# A nanobody against bacterial acylphosphatase

Our target is a bacterial acylphosphatase: MVMALRTVYLLVTGKVQGVFFRQSTRRTAQALGLCGYVRNLASGQVEALVQGESSAVQVLITYCSTGPERARVDRLDQEELSSENLHQFLTLMGVDSIGEGFSLLPDR

Our starting nanobody, numbered sequentially along the chain, is: EVQLVESGGGLVQAGGSLRLSCAASGSIISKAFMGWYRQAPGKQRVVVASIHFDGITNYSNSVKGRFTISRDNAKNTVYLQMNSLKPEDTAVYYCWLLTRDGEDYWGQGTQVTVSS

Predicted starting complex, target first:
Amino acid sequence: MVMALRTVYLLVTGKVQGVFFRQSTRRTAQALGLCGYVRNLASGQVEALVQGESSAVQVLITYCSTGPERARVDRLDQEELSSENLHQFLTLMGVDSIGEGFSLLPDR
Amino acid sequence: EVQLVESGGGLVQAGGSLRLSCAASGSIISKAFMGWYRQAPGKQRVVVASIHFDGITNYSNSVKGRFTISRDNAKNTVYLQMNSLKPEDTAVYYCWLLTRDGEDYWGQGTQVTVSS
């Protein structure tokens, strides 16, 4: 009845801004029924927080390792987040909560 | 336009096997992320198996070791070999295709029923 949630933070390094990466990630996450967010960072990286059913989360991670055709992903860093750590992590990232869908957040 | 045509569903006794097929047109499967969802009565669709265009596969824990996803690029077709079927595998199975830009396409679904 209650599905186990997996929460993963992703940090994508490479030619990943200005290449439709955030938009394609959001579309992919929505197709997979995942919650979370994606946004550009001032460093030139893209970050995402992804939450949902474990195998769907894994599909998104695999997708982000390559990204859309115009992107070049040089590195994908991952960090698993426990339910106990999630609230504090979101506070540090300036995010109030994970909503019902997958959001495209303003750059940070 | 992208079209996905599923086949191979049916009624099978527990412990049996089925092979689902998904023929694609309008997209080249070697350049797409493809897979299978299933939806049991009263439940949400869940990912069963996927195959990335680089060949990386993923499986849900409930089917790992029993199901195998594969593709035949010459036939533009993705397969799901389902072995050791259990009644809890009963569902409508949907083929899906995800472009690199995140556009998704779905088949009409094929019923798999596993009797105990």

Every structure and binding effect here is a computational prediction rather than a measurement.

## CDR1 and the tip of CDR3

Incorporating F33→Y + E103→D is predicted to boost affinity greatly. In CDR1, Y33 keeps the ring's contacts with target V59, T62 and Y63, and adds a hydrogen bond to the V59 backbone. In CDR3, the shorter D103 preserves the salt bridge to target R27. We cannot split the credit, and both mutations enter the parent sequence, the design we build on.

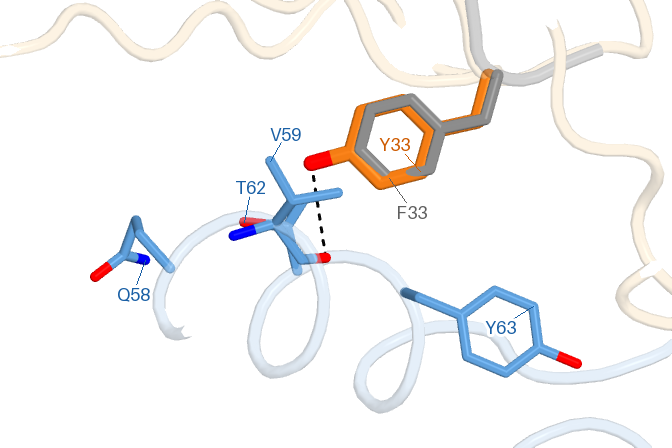
F33→Y beside target V59, T62 and Y63, with the old side chain gray, the new one orange and target residues blue. The close-ups each come from a single predicted structure, whose polar contacts are dashed; the text follows the consensus of the predictions, so the two can differ.

Next we examine G102→Q, and predicted binding is sharply diminished. The CDR3 glycine only grazes target S24, R27, T28 and Y63, and with glutamine the binder cannot be placed reliably. Perhaps the loop lies too close to the target helix to fit this side chain.

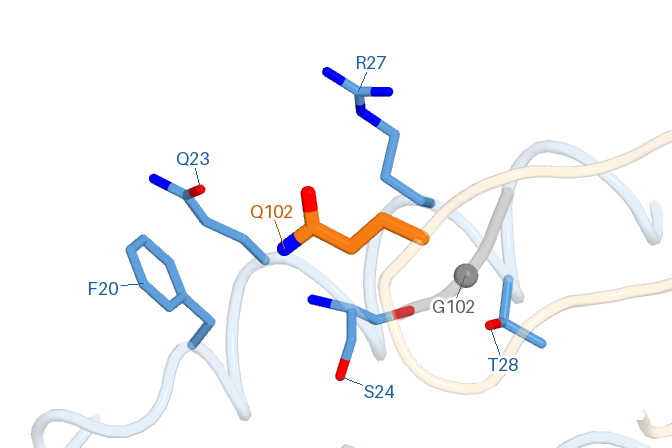
G102→Q near target S24, R27 and T28.

Against the parent sequence, G102→N is predicted to make a far poorer binder. Asparagine is shorter than glutamine, yet again no dependable binding position emerges. Shortening the amide apparently does not make up for losing glycine's small size or backbone freedom.

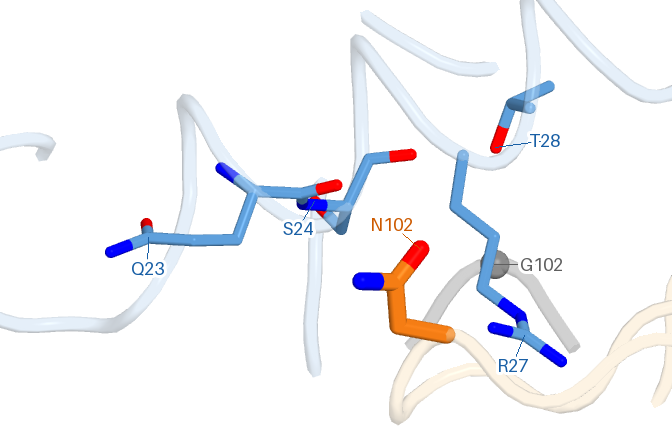
G102→N near target Q23, S24, R27 and T28.

Following R100→E, we expect the target to be bound much more weakly. In CDR3, R100 hydrogen-bonds to the backbone of target G67 and P68, rests against P68 and E69, and bonds to Y63 through its own backbone. The mutant's placement is uncertain, but an acid beside target E69 would plausibly be repelled.

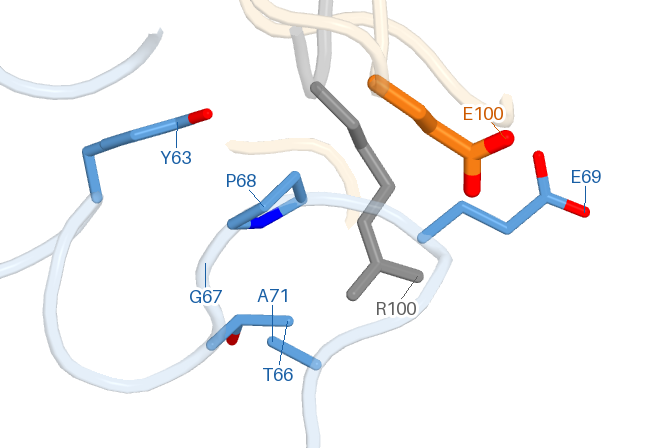
R100→E beside target G67, P68 and E69.

## Along the target's helices

With Y33→L + H52→N, the modelled complex seems far more loosely bound. L33 still touches target V59 but loses the hydrogen bond and the contacts with T62 and Y63. In CDR2, H52 touches and hydrogen-bonds to target T62 and T66, whereas N52 merely leans on T62. New contacts from binder W96 and L98 do not compensate.

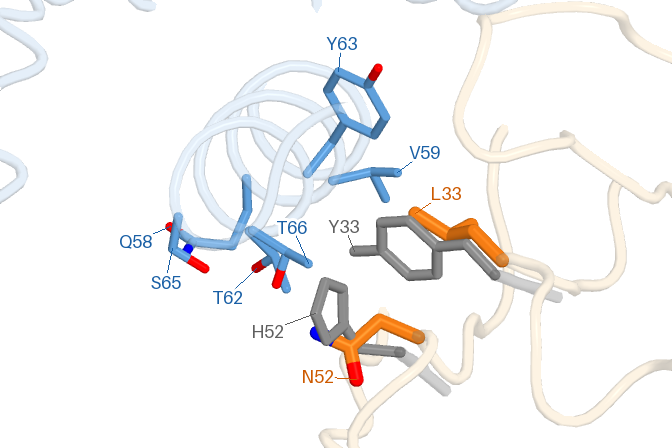
Y33→L + H52→N facing target V59, T62, Y63 and T66.

The mutant with T99→I + D103→N is expected to bind much less avidly than the parent sequence. In CDR3, T99 only brushes target Y63, while D103 pairs with target R27. Neutralizing that acid may be costly, but without a trustworthy model of the complex, either mutation could be responsible.

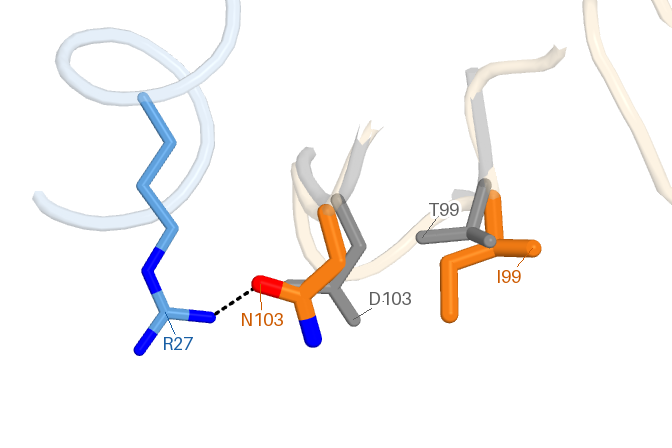
T99→I + D103→N with target R27.

Incorporating Y33→L + D103→Y is predicted to reduce affinity. L33 contacts target V59 and Y63 but gives up T62 and the hydrogen bond. Y103 lies against target R27 and hydrogen-bonds to it, which may be a poor substitute for a salt bridge, though this pair cannot tell us.

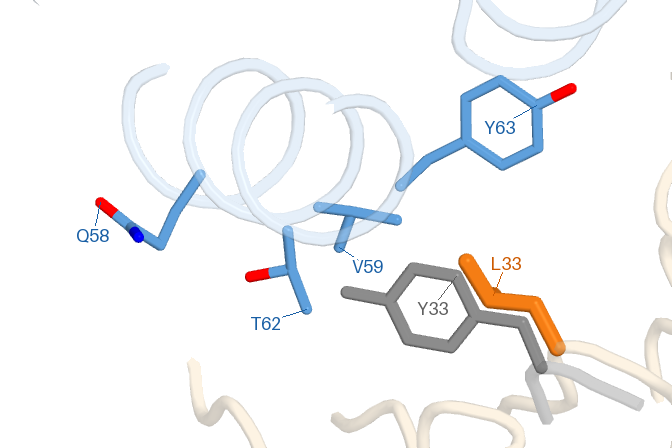
Y33→L facing target V59, T62 and Y63.

Now we examine D104→A, and predicted binding is enhanced. This CDR3 aspartate sits against target A31, which alanine hardly reaches. Binder V47 and L98 gain contacts with target V59 and T28 respectively, while binder N58 loses its hold on Q58 and T62. The benefit may come from removing a charge beside a nonpolar surface. A104 joins the parent sequence.

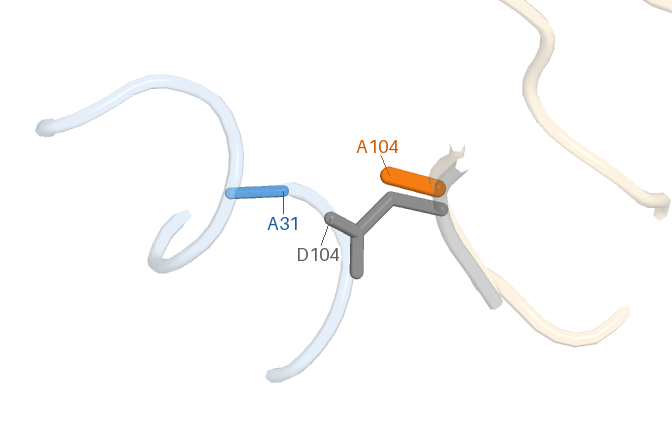
D104→A beside target A31.

## The CDR3 glycine and the aromatic patch

Against this updated parent sequence, G102→Q is again predicted to make a far poorer binder. The glycine's light contacts give way to an uncertain placement, so the nearby alanine does not appear to make room for glutamine.

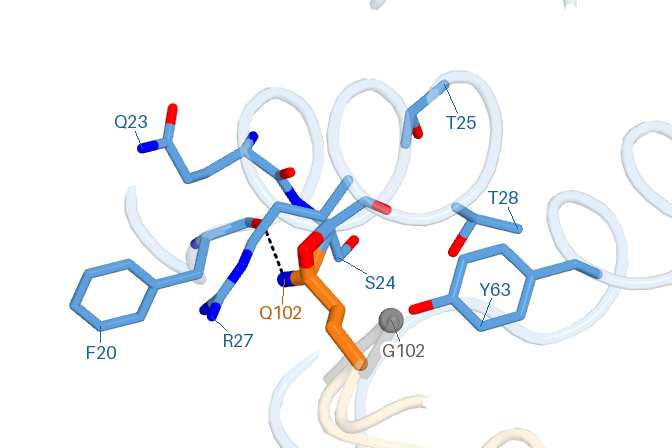
G102→Q among target S24, R27, T28 and Y63.

Following H52→K + G102→L, we expect much weaker binding. Lysine replaces a ring that contacts target T62 and hydrogen-bonds to its backbone, while leucine adds bulk near target S24 and R27. No reliable arrangement emerges. Given the earlier mutants, losing glycine could be enough to explain this.

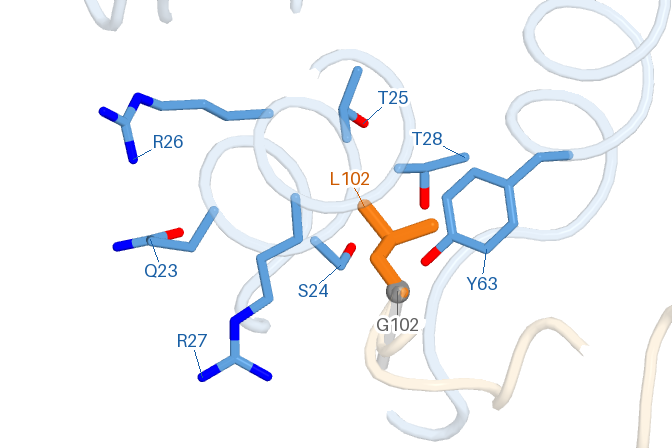
G102→L, laid onto the earlier design's pose, near target S24, R27, T28 and Y63.

With F53→I, the modelled complex seems more loosely bound. In CDR2, F53 lies against target Y63 and T66, while isoleucine finds no lasting contact. The branched side chain probably lacks the ring's reach.

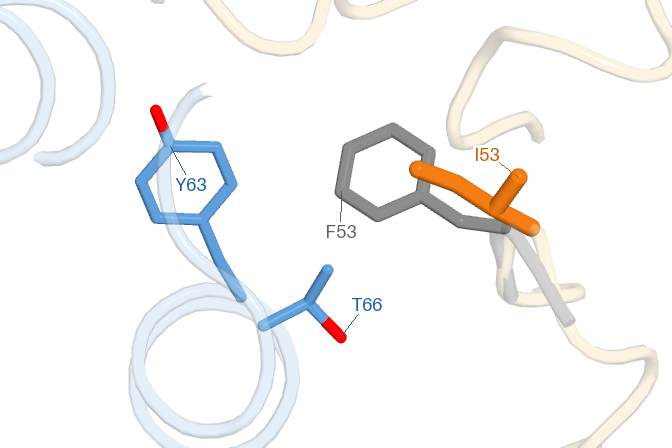
F53→I beside target Y63 and T66.

The mutant with G102→W is expected to bind far less avidly than the parent sequence. Where glycine skims the target helix, we now have the largest side chain, and the binder has no convincing placement. That fits our picture of a tight space.

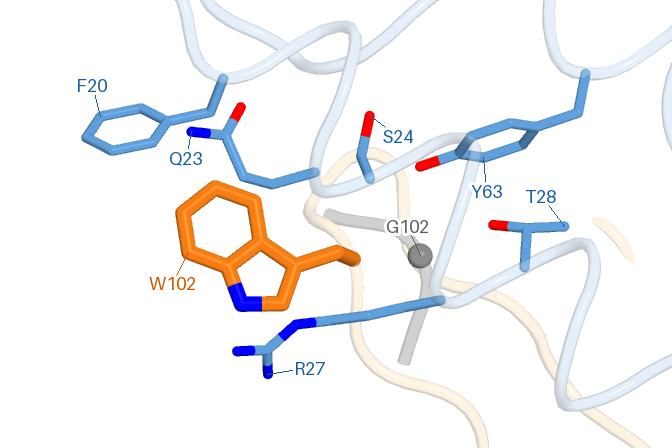
G102→W among target F20, S24, R27, T28 and Y63.

Incorporating Y33→L alone is predicted to reduce affinity. Leucine retains target V59 but loses T62, Y63 and the backbone hydrogen bond. Although binder N58 regains its contacts, we now see that this mutation carries a cost of its own.

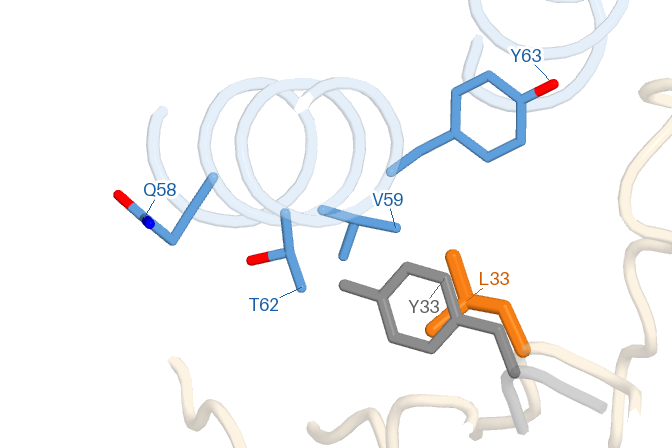
Y33→L near target Q58, V59, T62 and Y63.

Here we examine F53→Y, and predicted binding is essentially unaffected. Tyrosine trades packing against target Y63 and T66 for a hydrogen bond to T66. Nearby, binder N58 gains a hydrogen bond to target T62 as binder H52 loses one. These exchanges seem to cancel, and F53 stays.

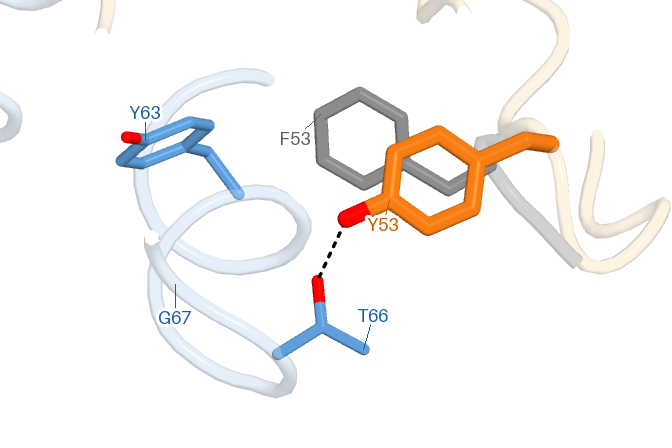
F53→Y beside target Y63, T66 and G67.

Against the parent sequence, Y33→T is predicted to make a better binder. Threonine scarcely reaches target V59 and gives up the ring's packing and hydrogen bond, so its own contacts do not explain the gain. Elsewhere some contacts vanish, while binder V47, H52 and I56 gain packing against target A56, T66 and T62 respectively. Perhaps a small residue lets its neighbours settle in a way leucine does not. We carry T33 forward.

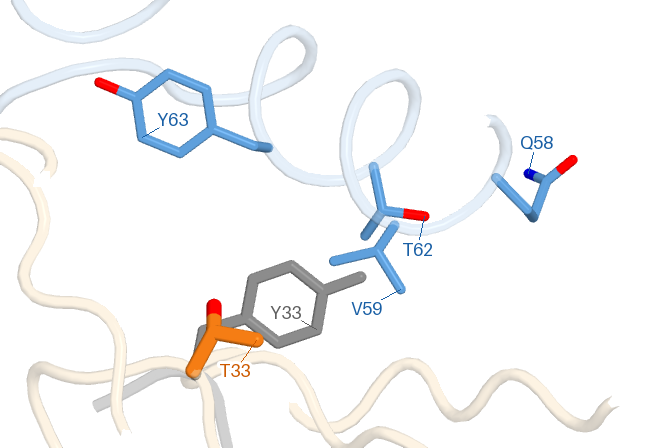
Y33→T facing target V59, T62 and Y63.

## CDR contacts from the helices to the E69 loop

Following L98→I, we expect the target to be bound more tightly. In this parent sequence, the CDR3 leucine contacts target L32, while isoleucine covers both T28 and L32. Branching nearer the backbone may suit this helix face. Binder K31 also gains a salt bridge to target E69, and we keep I98.

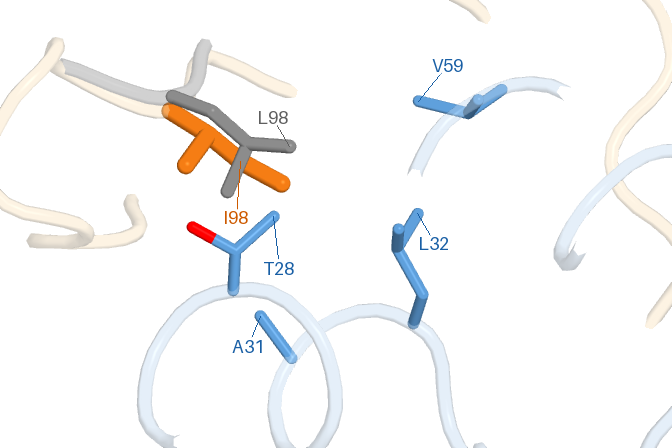
L98→I beside target T28, A31, L32 and V59.

With T33→F, the modelled complex seems more loosely bound. The original ring again contacts target V59, T62 and Y63, but the salt bridge from binder K31 to target E69 disappears. Extra local packing may come at the expense of the fit elsewhere.

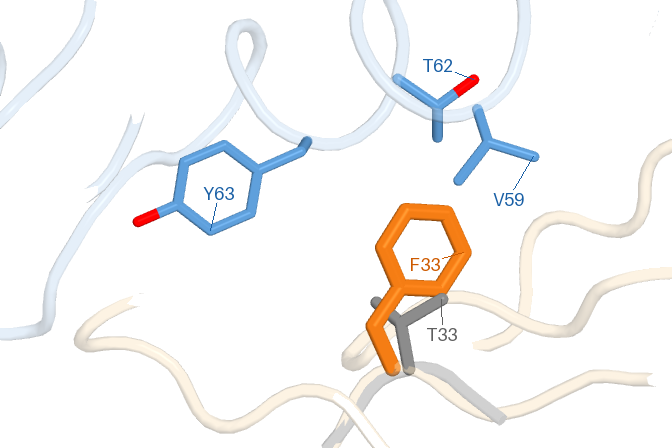
T33→F facing target V59, T62 and Y63.

The mutant with H52→N + G102→A is expected to bind less avidly than the parent sequence. N52 keeps target T62 but loses both packing and hydrogen bonding with T66. A102 does fit against target S24 and R27, and its backbone bonds to R27. However, binder D101 loses target F20 and R27 and bonds to the E69 backbone, close to that residue's negative charge. Either mutation could account for the decline.

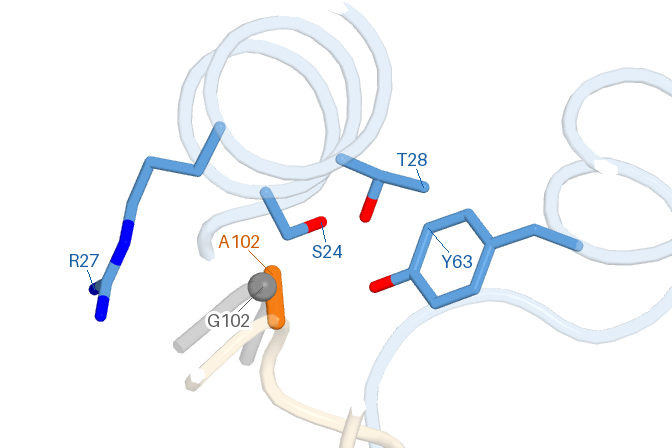
G102→A among target S24, R27, T28 and Y63.

Incorporating R100→I is predicted to reduce affinity. Isoleucine preserves the backbone hydrogen bond to target Y63 and the packing against P68 and E69, but loses the bonds to the G67 and P68 backbone. This suggests that arginine's polar tip contributes something hydrocarbon alone cannot.

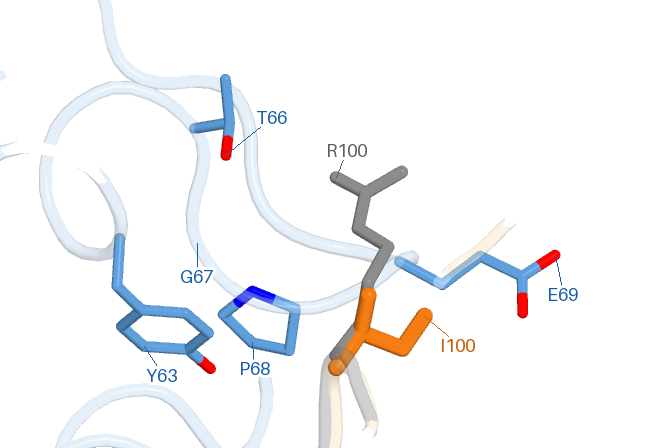
R100→I beside target Y63, G67, P68 and E69.

## The whole interface

Our best design carries F33→T + L98→I + E103→D + D104→A. It is predicted to bind far better than the starting nanobody, and its interface is modelled with confidence.

Its sequence is: EVQLVESGGGLVQAGGSLRLSCAASGSIISKATMGWYRQAPGKQRVVVASIHFDGITNYSNSVKGRFTISRDNAKNTVYLQMNSLKPEDTAVYYCWLITRDGDAYWGQGTQVTVSS

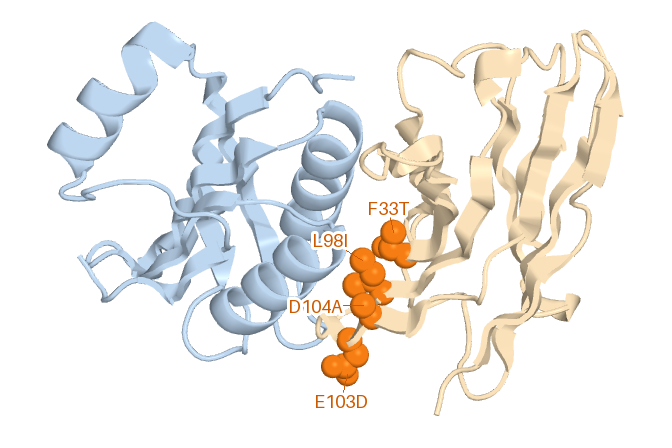
The final complex, with the target pale blue, the binder pale orange and side chains that differ from the start as orange spheres.

So what does this target want from a binder? In CDR3, the predictions favor isoleucine at 98 against target T28 and L32, arginine at 100 to hydrogen-bond with the G67 and P68 backbone, and glycine at 102. Binder D101 and D103 engage target R27, although neither is tested alone. At binder position 104, beside target A31, alanine is preferred to aspartate.

Along the other helix, the predictions favor an aromatic ring at binder position 53, either phenylalanine or tyrosine. They also support keeping H52 against target T62 and T66, though it is only ever changed alongside another residue. At binder position 33, small threonine does best despite hardly touching the target.

The choices to avoid, on these predictions, are bulky or amide side chains at binder position 102, an acid or a purely nonpolar residue at 100, isoleucine at 53, and leucine or a return to a ring at 33.